Tuning a nanobody against a rhodanese-like protein

The target is a rhodanese-like domain-containing protein from Vulcanisaeta: MLGTSDVEIDHVPENAVVIDLRSRSEYEAWHYPGAVNVDVDELVSTAEAMGRDKVYVLYCSRGLSSRWGALELRRLGFKAFSIDINRLRRSS

The starting nanobody, numbered sequentially along its chain, is: EVQLVESGGGLVQAGESLRLSCAASGSVSSFDGAGWYRQPPGKQREGVAAIFLSGETLYAESVKGRFAISKANAKNTVYLQMNSLRPEDTAVYYCKVGIGRAIYWGQGTQVTVSS

Here is the predicted structure of the unmutated complex.
Amino acid sequence: MLGTSDVEIDHVPENAVVIDLRSRSEYEAWHYPGAVNVDVDELVSTAEAMGRDKVYVLYCSRGLSSRWGALELRRLGFKAFSIDINRLRRSS
Amino acid sequence: EVQLVESGGGLVQAGESLRLSCAASGSVSSFDGAGWYRQPPGKQREGVAAIFLSGETLYAESVKGRFAISKANAKNTVYLQMNSLRPEDTAVYYCKVGIGRAIYWGQGTQVTVSS
Repeated sequence: MLGTSDVEIDHVPENAVVIDLRSRSEYEAWHYPGAVNVDVDELVSTAEAMGRDKVYVLYCSRGLSSRWGALELRRLGFKAFSIDINRLRRSS
Repeated sequence: EVQLVESGGGLVQAGESLRLSCAASGSVSSFDGAGWYRQPPGKQREGVAAIFLSGETLYAESVKGRFAISKANAKNTVYLQMNSLRPEDTAVYYCKVGIGRAIYWGQGTQVTVSS
């Protein structure tokens, strides 16, 4: 049930704000084009600054932080999803 | 004013168990979501386990089968049972709770697992 909830998606929707929750060094080595590197404890404040009219797509290295972060954003009224980083590397 | 009180950390041998607790004080409603992140030495904070209002849980793949998260709503407390501990589990563990629109982080508790 957990890994198959509606919070996970398999592609980045058009005009989505993509957020990379990984470390700065991982982000600098590679990131999805246009992704913003955001620490997990800055996720909500970043989304508040960017607005509720956006769709947020989050990824991390191991899946929990992005799933939990997306669920938190949804609870606060944002449109948010989590995506497996491996789907992003294949589609770039 | 919500304050989080974390406890249960310490130094243990590989294979042993610890139980972390995170209790919210003050006038609080029940948690909308709660759990732990951890920060291993020299690495980024990573999610470990979460439990939501529905009772649904999420676990990092590296801890599935070894860690169990639970909550006691009447005490506004979330627990993390950590079994079969490994040196890789060494980290500062931070409780994170959601109450309404607010998110709170604990101060962190050190867990050290020696081989």

Every structure here is computed rather than measured, and each outcome is inferred from how a prediction model scores the interface.

What happens when the binder's Asp32 goes to Ser in CDR1 and Glu56 to Arg in CDR2? The pair is predicted to destabilize the complex greatly. Asp32 forms a salt bridge with target Arg75, while Glu56 only grazes target Leu2. The variant has no reliable pose, but losing that bridge while adding positive charge is a plausible cause.

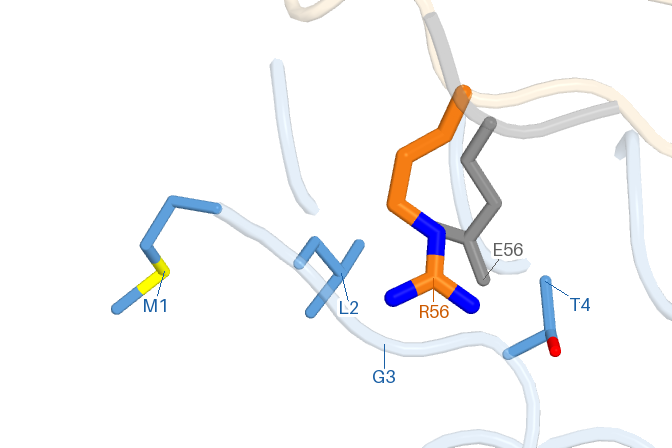
Glu56 to Arg beside target Met1, Leu2, Gly3 and Thr4, with the old side chain gray, the new one orange and target residues blue. Throughout, dashed lines are the polar contacts of just the one model drawn; the text goes by what most predictions agree on, which may be fewer bonds.

How about Ala34 to Arg in CDR1 with Ile103 to Arg in CDR3? The score is essentially unchanged, so the parent sequence stays. Arg34 only brushes target Trp68, as alanine does. Arg103 keeps isoleucine's packing on target Glu72 and adds a salt bridge to it. Bridges also form to target Asp41 and Glu48, while a backbone hydrogen bond to target Arg75 disappears. Extra charge pairs need not improve a design.

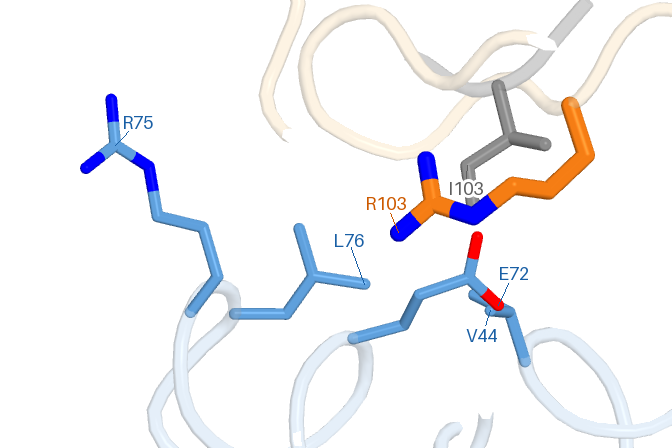
Ile103 to Arg near target Val44, Glu72, Arg75 and Leu76.

What comes of Ala34 to Leu with Lys96 to Ile in CDR3? This variant is inferior by the score, and its placement is uncertain. Lys96 lies against target Trp68 and pairs with target Glu72. Isoleucine cannot supply that charge, which may matter, though Leu34 could also contribute.

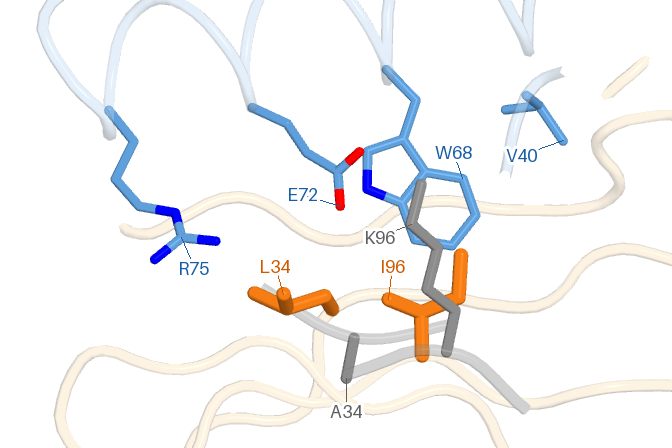
Lys96 to Ile and Ala34 to Leu, overlaid on the parent's pose, near target Val40, Trp68, Glu72 and Arg75.

Where does Gly35 to Leu in CDR1, with Tyr59 to Leu in CDR2, lead? It is predicted to destabilize the complex severely, leaving no dependable pose. Gly35 sits at the edge of target Trp68, and Tyr59 skims target Leu64 and Arg67. These light contacts explain little, but there may be no room for a side chain at 35.

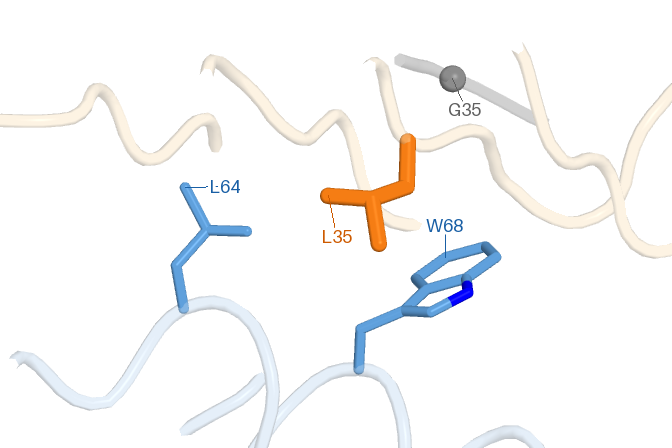
Gly35 to Leu near target Leu64 and Trp68.

What about Gly33 to Asn in CDR1 with Ile103 to Asn? The pair is predicted to stabilize the complex, and the variant becomes the parent sequence. Gly33 has no steady contact, whereas Asn33 hydrogen bonds to target Trp68. Asn103 replaces hydrophobic packing on target Glu72 with a hydrogen bond, arguably a better match for a carboxylate. The binder's Tyr37 also gains packing on target Ser65. Either asparagine, or both, could be responsible.

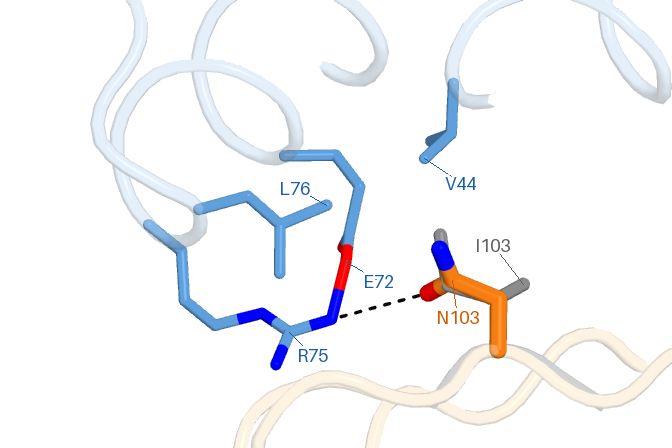
Ile103 to Asn near target Val44, Glu72, Arg75 and Leu76.

How does Asn33 to Tyr fare alongside Gly98 to Ile in CDR3? It is far inferior by the score, and the model cannot place it with confidence. Tyrosine removes the amide that bonds to target Trp68, and isoleucine adds a branched side chain where glycine grazes target Arg75. The lost bond may matter, but the two effects cannot be separated.

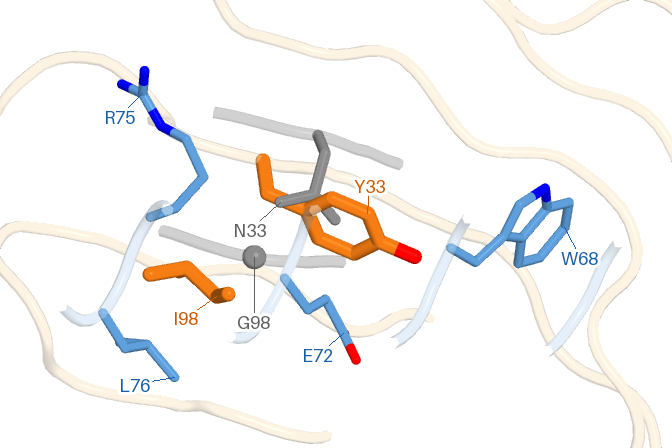
Asn33 to Tyr and Gly98 to Ile near target Trp68, Glu72, Arg75 and Leu76.

What follows from Leu53 to Asp in CDR2 with Gly98 to Arg? A large stabilization of the complex is predicted, and both substitutions enter the parent sequence. Leu53 has no consistent partner, but Asp53 forms a salt bridge with target Arg75, which the binder's Asp32 releases. Arg98 reaches target Val44 and packs there. The binder's Phe52 now lies against Arg75 and its Asn33 against target Glu72, while Tyr37 leaves target Val40. The gain may reflect this wider resettling along the target's helices.

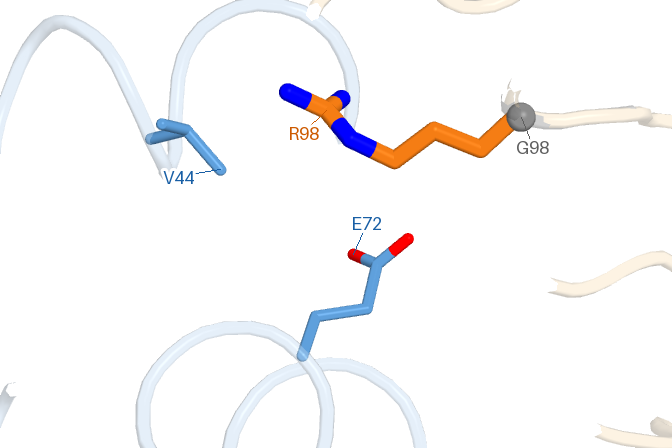
Gly98 to Arg near target Val44 and Glu72, with the old binder overlaid on the new pose.

And Ser54 to Asp with Glu56 to Leu, both in CDR2? The result is superior by the score and takes over as the parent sequence. Ser54 only brushes target Arg75, whereas Asp54 joins Asp53 in bridging to it. Residue 56 stays peripheral, its light contacts moving from target Thr4 and Leu71 to Leu71 and Arg75. The binder's Arg98 also gains a salt bridge to target Glu72. Better charge matching is a reasonable explanation, though neither substitution is tested alone.

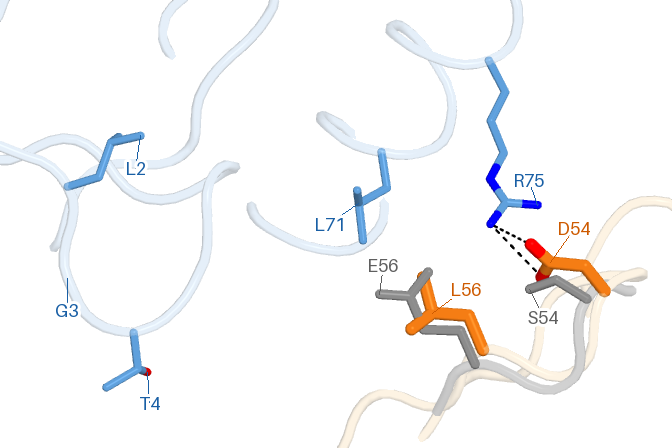
Glu56 to Leu and Ser54 to Asp near target Leu2, Gly3, Thr4, Leu71 and Arg75.

What is the effect of Phe52 to Tyr in CDR2 with Arg101 to Lys in CDR3? These conservative substitutions are predicted to destabilize the complex sharply. Tyr52 keeps phenylalanine's packing on target Trp68, Leu71 and Arg75, and even adds a hydrogen bond to the Trp68 backbone. Lys101, however, loses arginine's salt bridge to target Glu48. That loss may be costly, or the hydroxyl may fit poorly despite its bond.

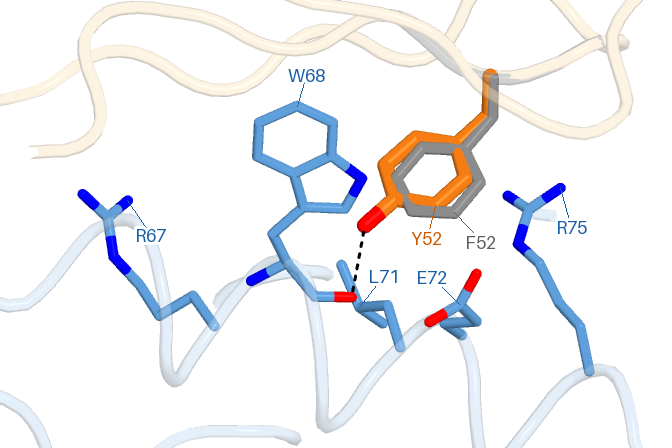
Phe52 to Tyr near target Arg67, Trp68, Leu71, Glu72 and Arg75.

What if Phe52 to Tyr comes with Asp53 to Thr? This too is far inferior by the score, now without a trustworthy pose. Threonine cannot reproduce Asp53's salt bridge to target Arg75. Tyrosine is common to both setbacks, casting suspicion on its hydroxyl, but each also removes a charge pair.

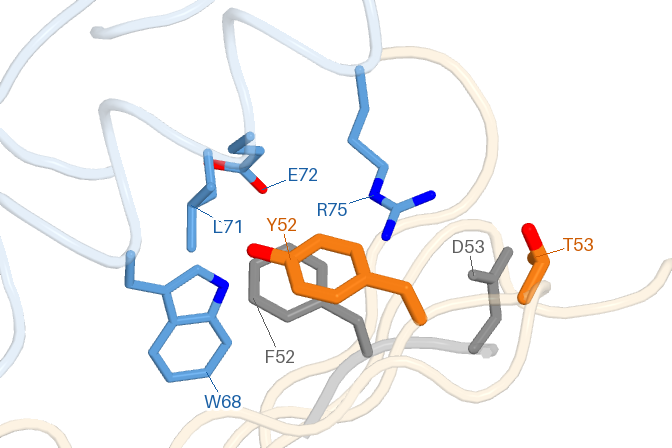
Phe52 to Tyr and Asp53 to Thr near target Trp68, Leu71, Glu72 and Arg75.

How do Asn33 to Trp and, in CDR2, Ala50 to Ser turn out? They are predicted to destabilize the complex greatly, and no clear pose emerges. In the parent, Asn33 hydrogen bonds to target Trp68 and Glu72, and Ala50 packs on Trp68. A bulky ring and a polar hydroxyl could each disturb the fit around that tryptophan.

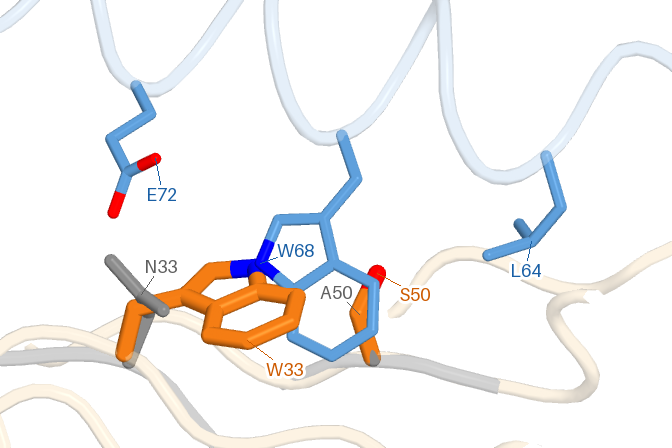
Asn33 to Trp and Ala50 to Ser, overlaid on the parent's pose, near target Leu64, Trp68 and Glu72.

What does Gly35 to Val do together with Leu56 to Asp? The score puts the variant far below the parent sequence, with no settled pose. Valine adds bulk beside target Trp68, and aspartate puts a charge where leucine skims target Leu71 and Arg75. Since earlier parents carry an acid at 56, crowding at 35 seems the likelier problem.

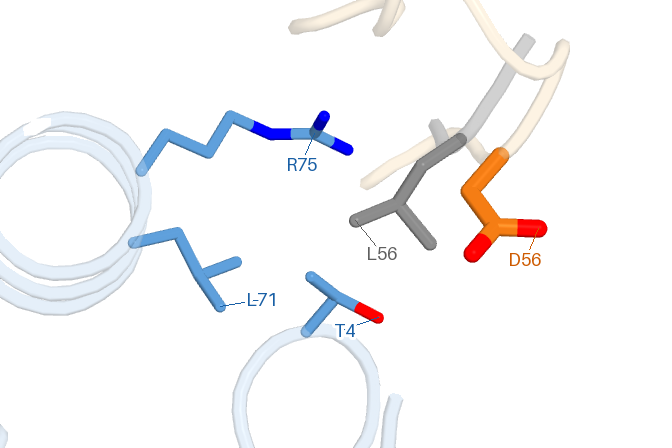
Leu56 to Asp near target Thr4, Leu71 and Arg75.

What about Gly35 to Ser with Leu56 to Phe? Strong destabilization is predicted, and the pose is again unreliable. Serine is a small addition next to target Trp68, while phenylalanine enlarges the side chain beside target Leu71. Every replacement of Gly35 has fared badly, suggesting a need for its size or backbone freedom, although each has a companion substitution.

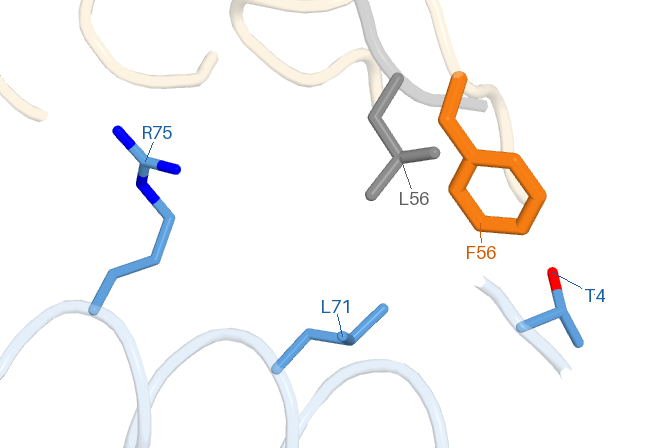
Leu56 to Phe near target Thr4, Leu71 and Arg75.

What happens with Asp53 to Leu and Asp54 to Arg? The variant is far inferior by the score and cannot be placed reliably. Both carboxylates that pair with target Arg75 are gone, and the new arginine would be expected to repel it.

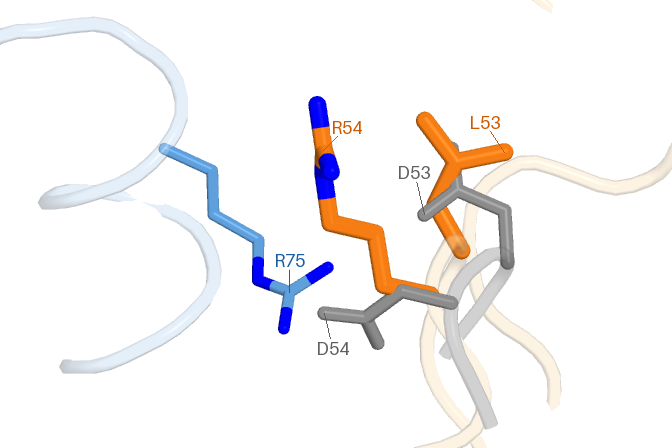
Asp53 to Leu and Asp54 to Arg, overlaid on the parent's pose, near target Arg75.

How does the design respond to Asp54 to Ser with Asn103 to Ile? Restoring these starting residues is predicted to destabilize the complex severely, with no convincing pose. Serine gives up a salt bridge to target Arg75. Isoleucine cannot make the hydrogen bond of Asn103, whose partner in this parent is target Asp41. Losing polar links to separate helices may explain the drop.

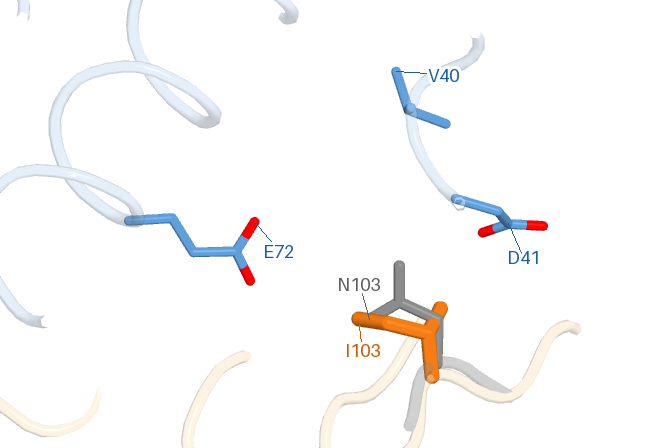
Asp54 to Ser's companion substitution, Asn103 to Ile, overlaid on the parent's pose, near target Val40, Asp41 and Glu72.

Where do Asn33 to Met and Tyr59 to Gly leave the design? It is far inferior by the score. Met33 packs on target Trp68 and Glu72 but loses asparagine's hydrogen bonds to them, and Gly59 loses a backbone hydrogen bond to target Arg67. The binder's Phe52 also slips off Trp68, and its Leu58 off Arg67. New contacts with target Val40 and Glu72 apparently do not compensate for the looser hold on this helix.

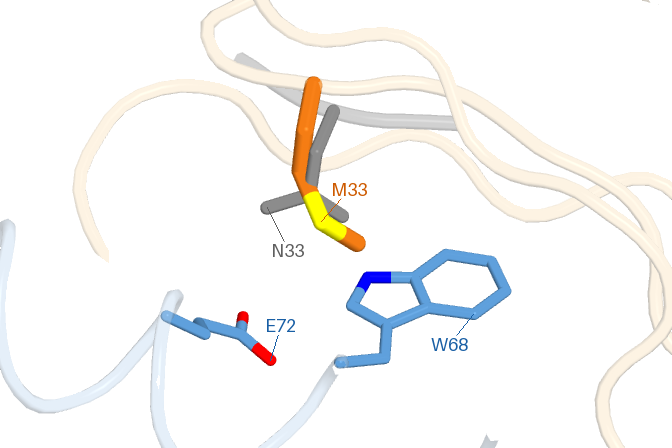
Asn33 to Met near target Trp68 and Glu72.

And Asn33 to Asp with Asp54 to Thr? The pair is predicted to destabilize the complex. Asp33 keeps the hydrogen bond to target Trp68 but places a negative charge beside target Glu72. Thr54 touches target Met1 instead of bridging to Arg75, and the binder's Arg98 leaves target Val44 and comes close to Arg75. These like-charge encounters and the missing bridge probably contribute.

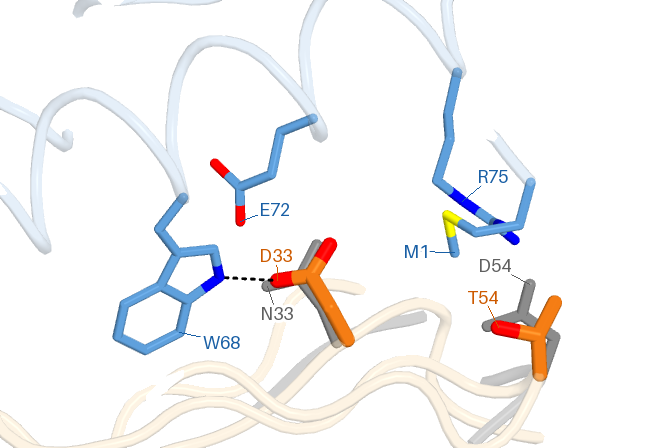
Asn33 to Asp and Asp54 to Thr near target Met1, Trp68, Glu72 and Arg75.

The best design carries Gly33 to Asn, Leu53 to Asp, Ser54 to Asp, Glu56 to Leu, Gly98 to Arg and Ile103 to Asn. It is far superior to the start by the score, and its interface is predicted with confidence.

Its sequence is: EVQLVESGGGLVQAGESLRLSCAASGSVSSFDNAGWYRQPPGKQREGVAAIFDDGLTLYAESVKGRFAISKANAKNTVYLQMNSLRPEDTAVYYCKVRIGRANYWGQGTQVTVSS

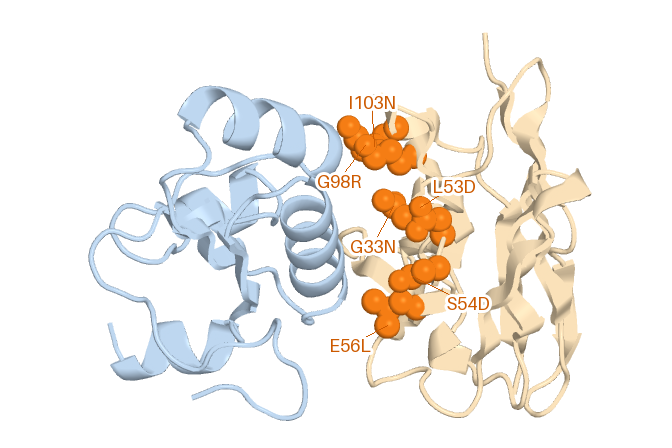
The whole final complex, with the target pale blue, the binder pale orange and side chains that differ from the start as orange spheres.

The predictions favor a binder that covers the target helix bearing Leu64, Trp68 and Leu71 with nonpolar surface, supplied here by Tyr37, Ala50, Phe52, Leu58 and the stem of Lys96. Around that patch, they favor matched polar partners: aspartates at binder positions 53 and 54 for target Arg75, a neutral amide at 33 for target Trp68 and Glu72, and arginines at 98 and 101 for target Glu72 and Glu48. Target Asp41 takes hydrogen bonds from Asn103 and Trp105, while framework Arg45 and Glu46 pair with target loop residues Asp39 and Arg62.

With the caution that every substitution is tested in a pair, the predictions argue against any side chain at binder position 35, bulk or negative charge at 33, tyrosine at 52, replacing Tyr59, and removing the acids that face target Arg75.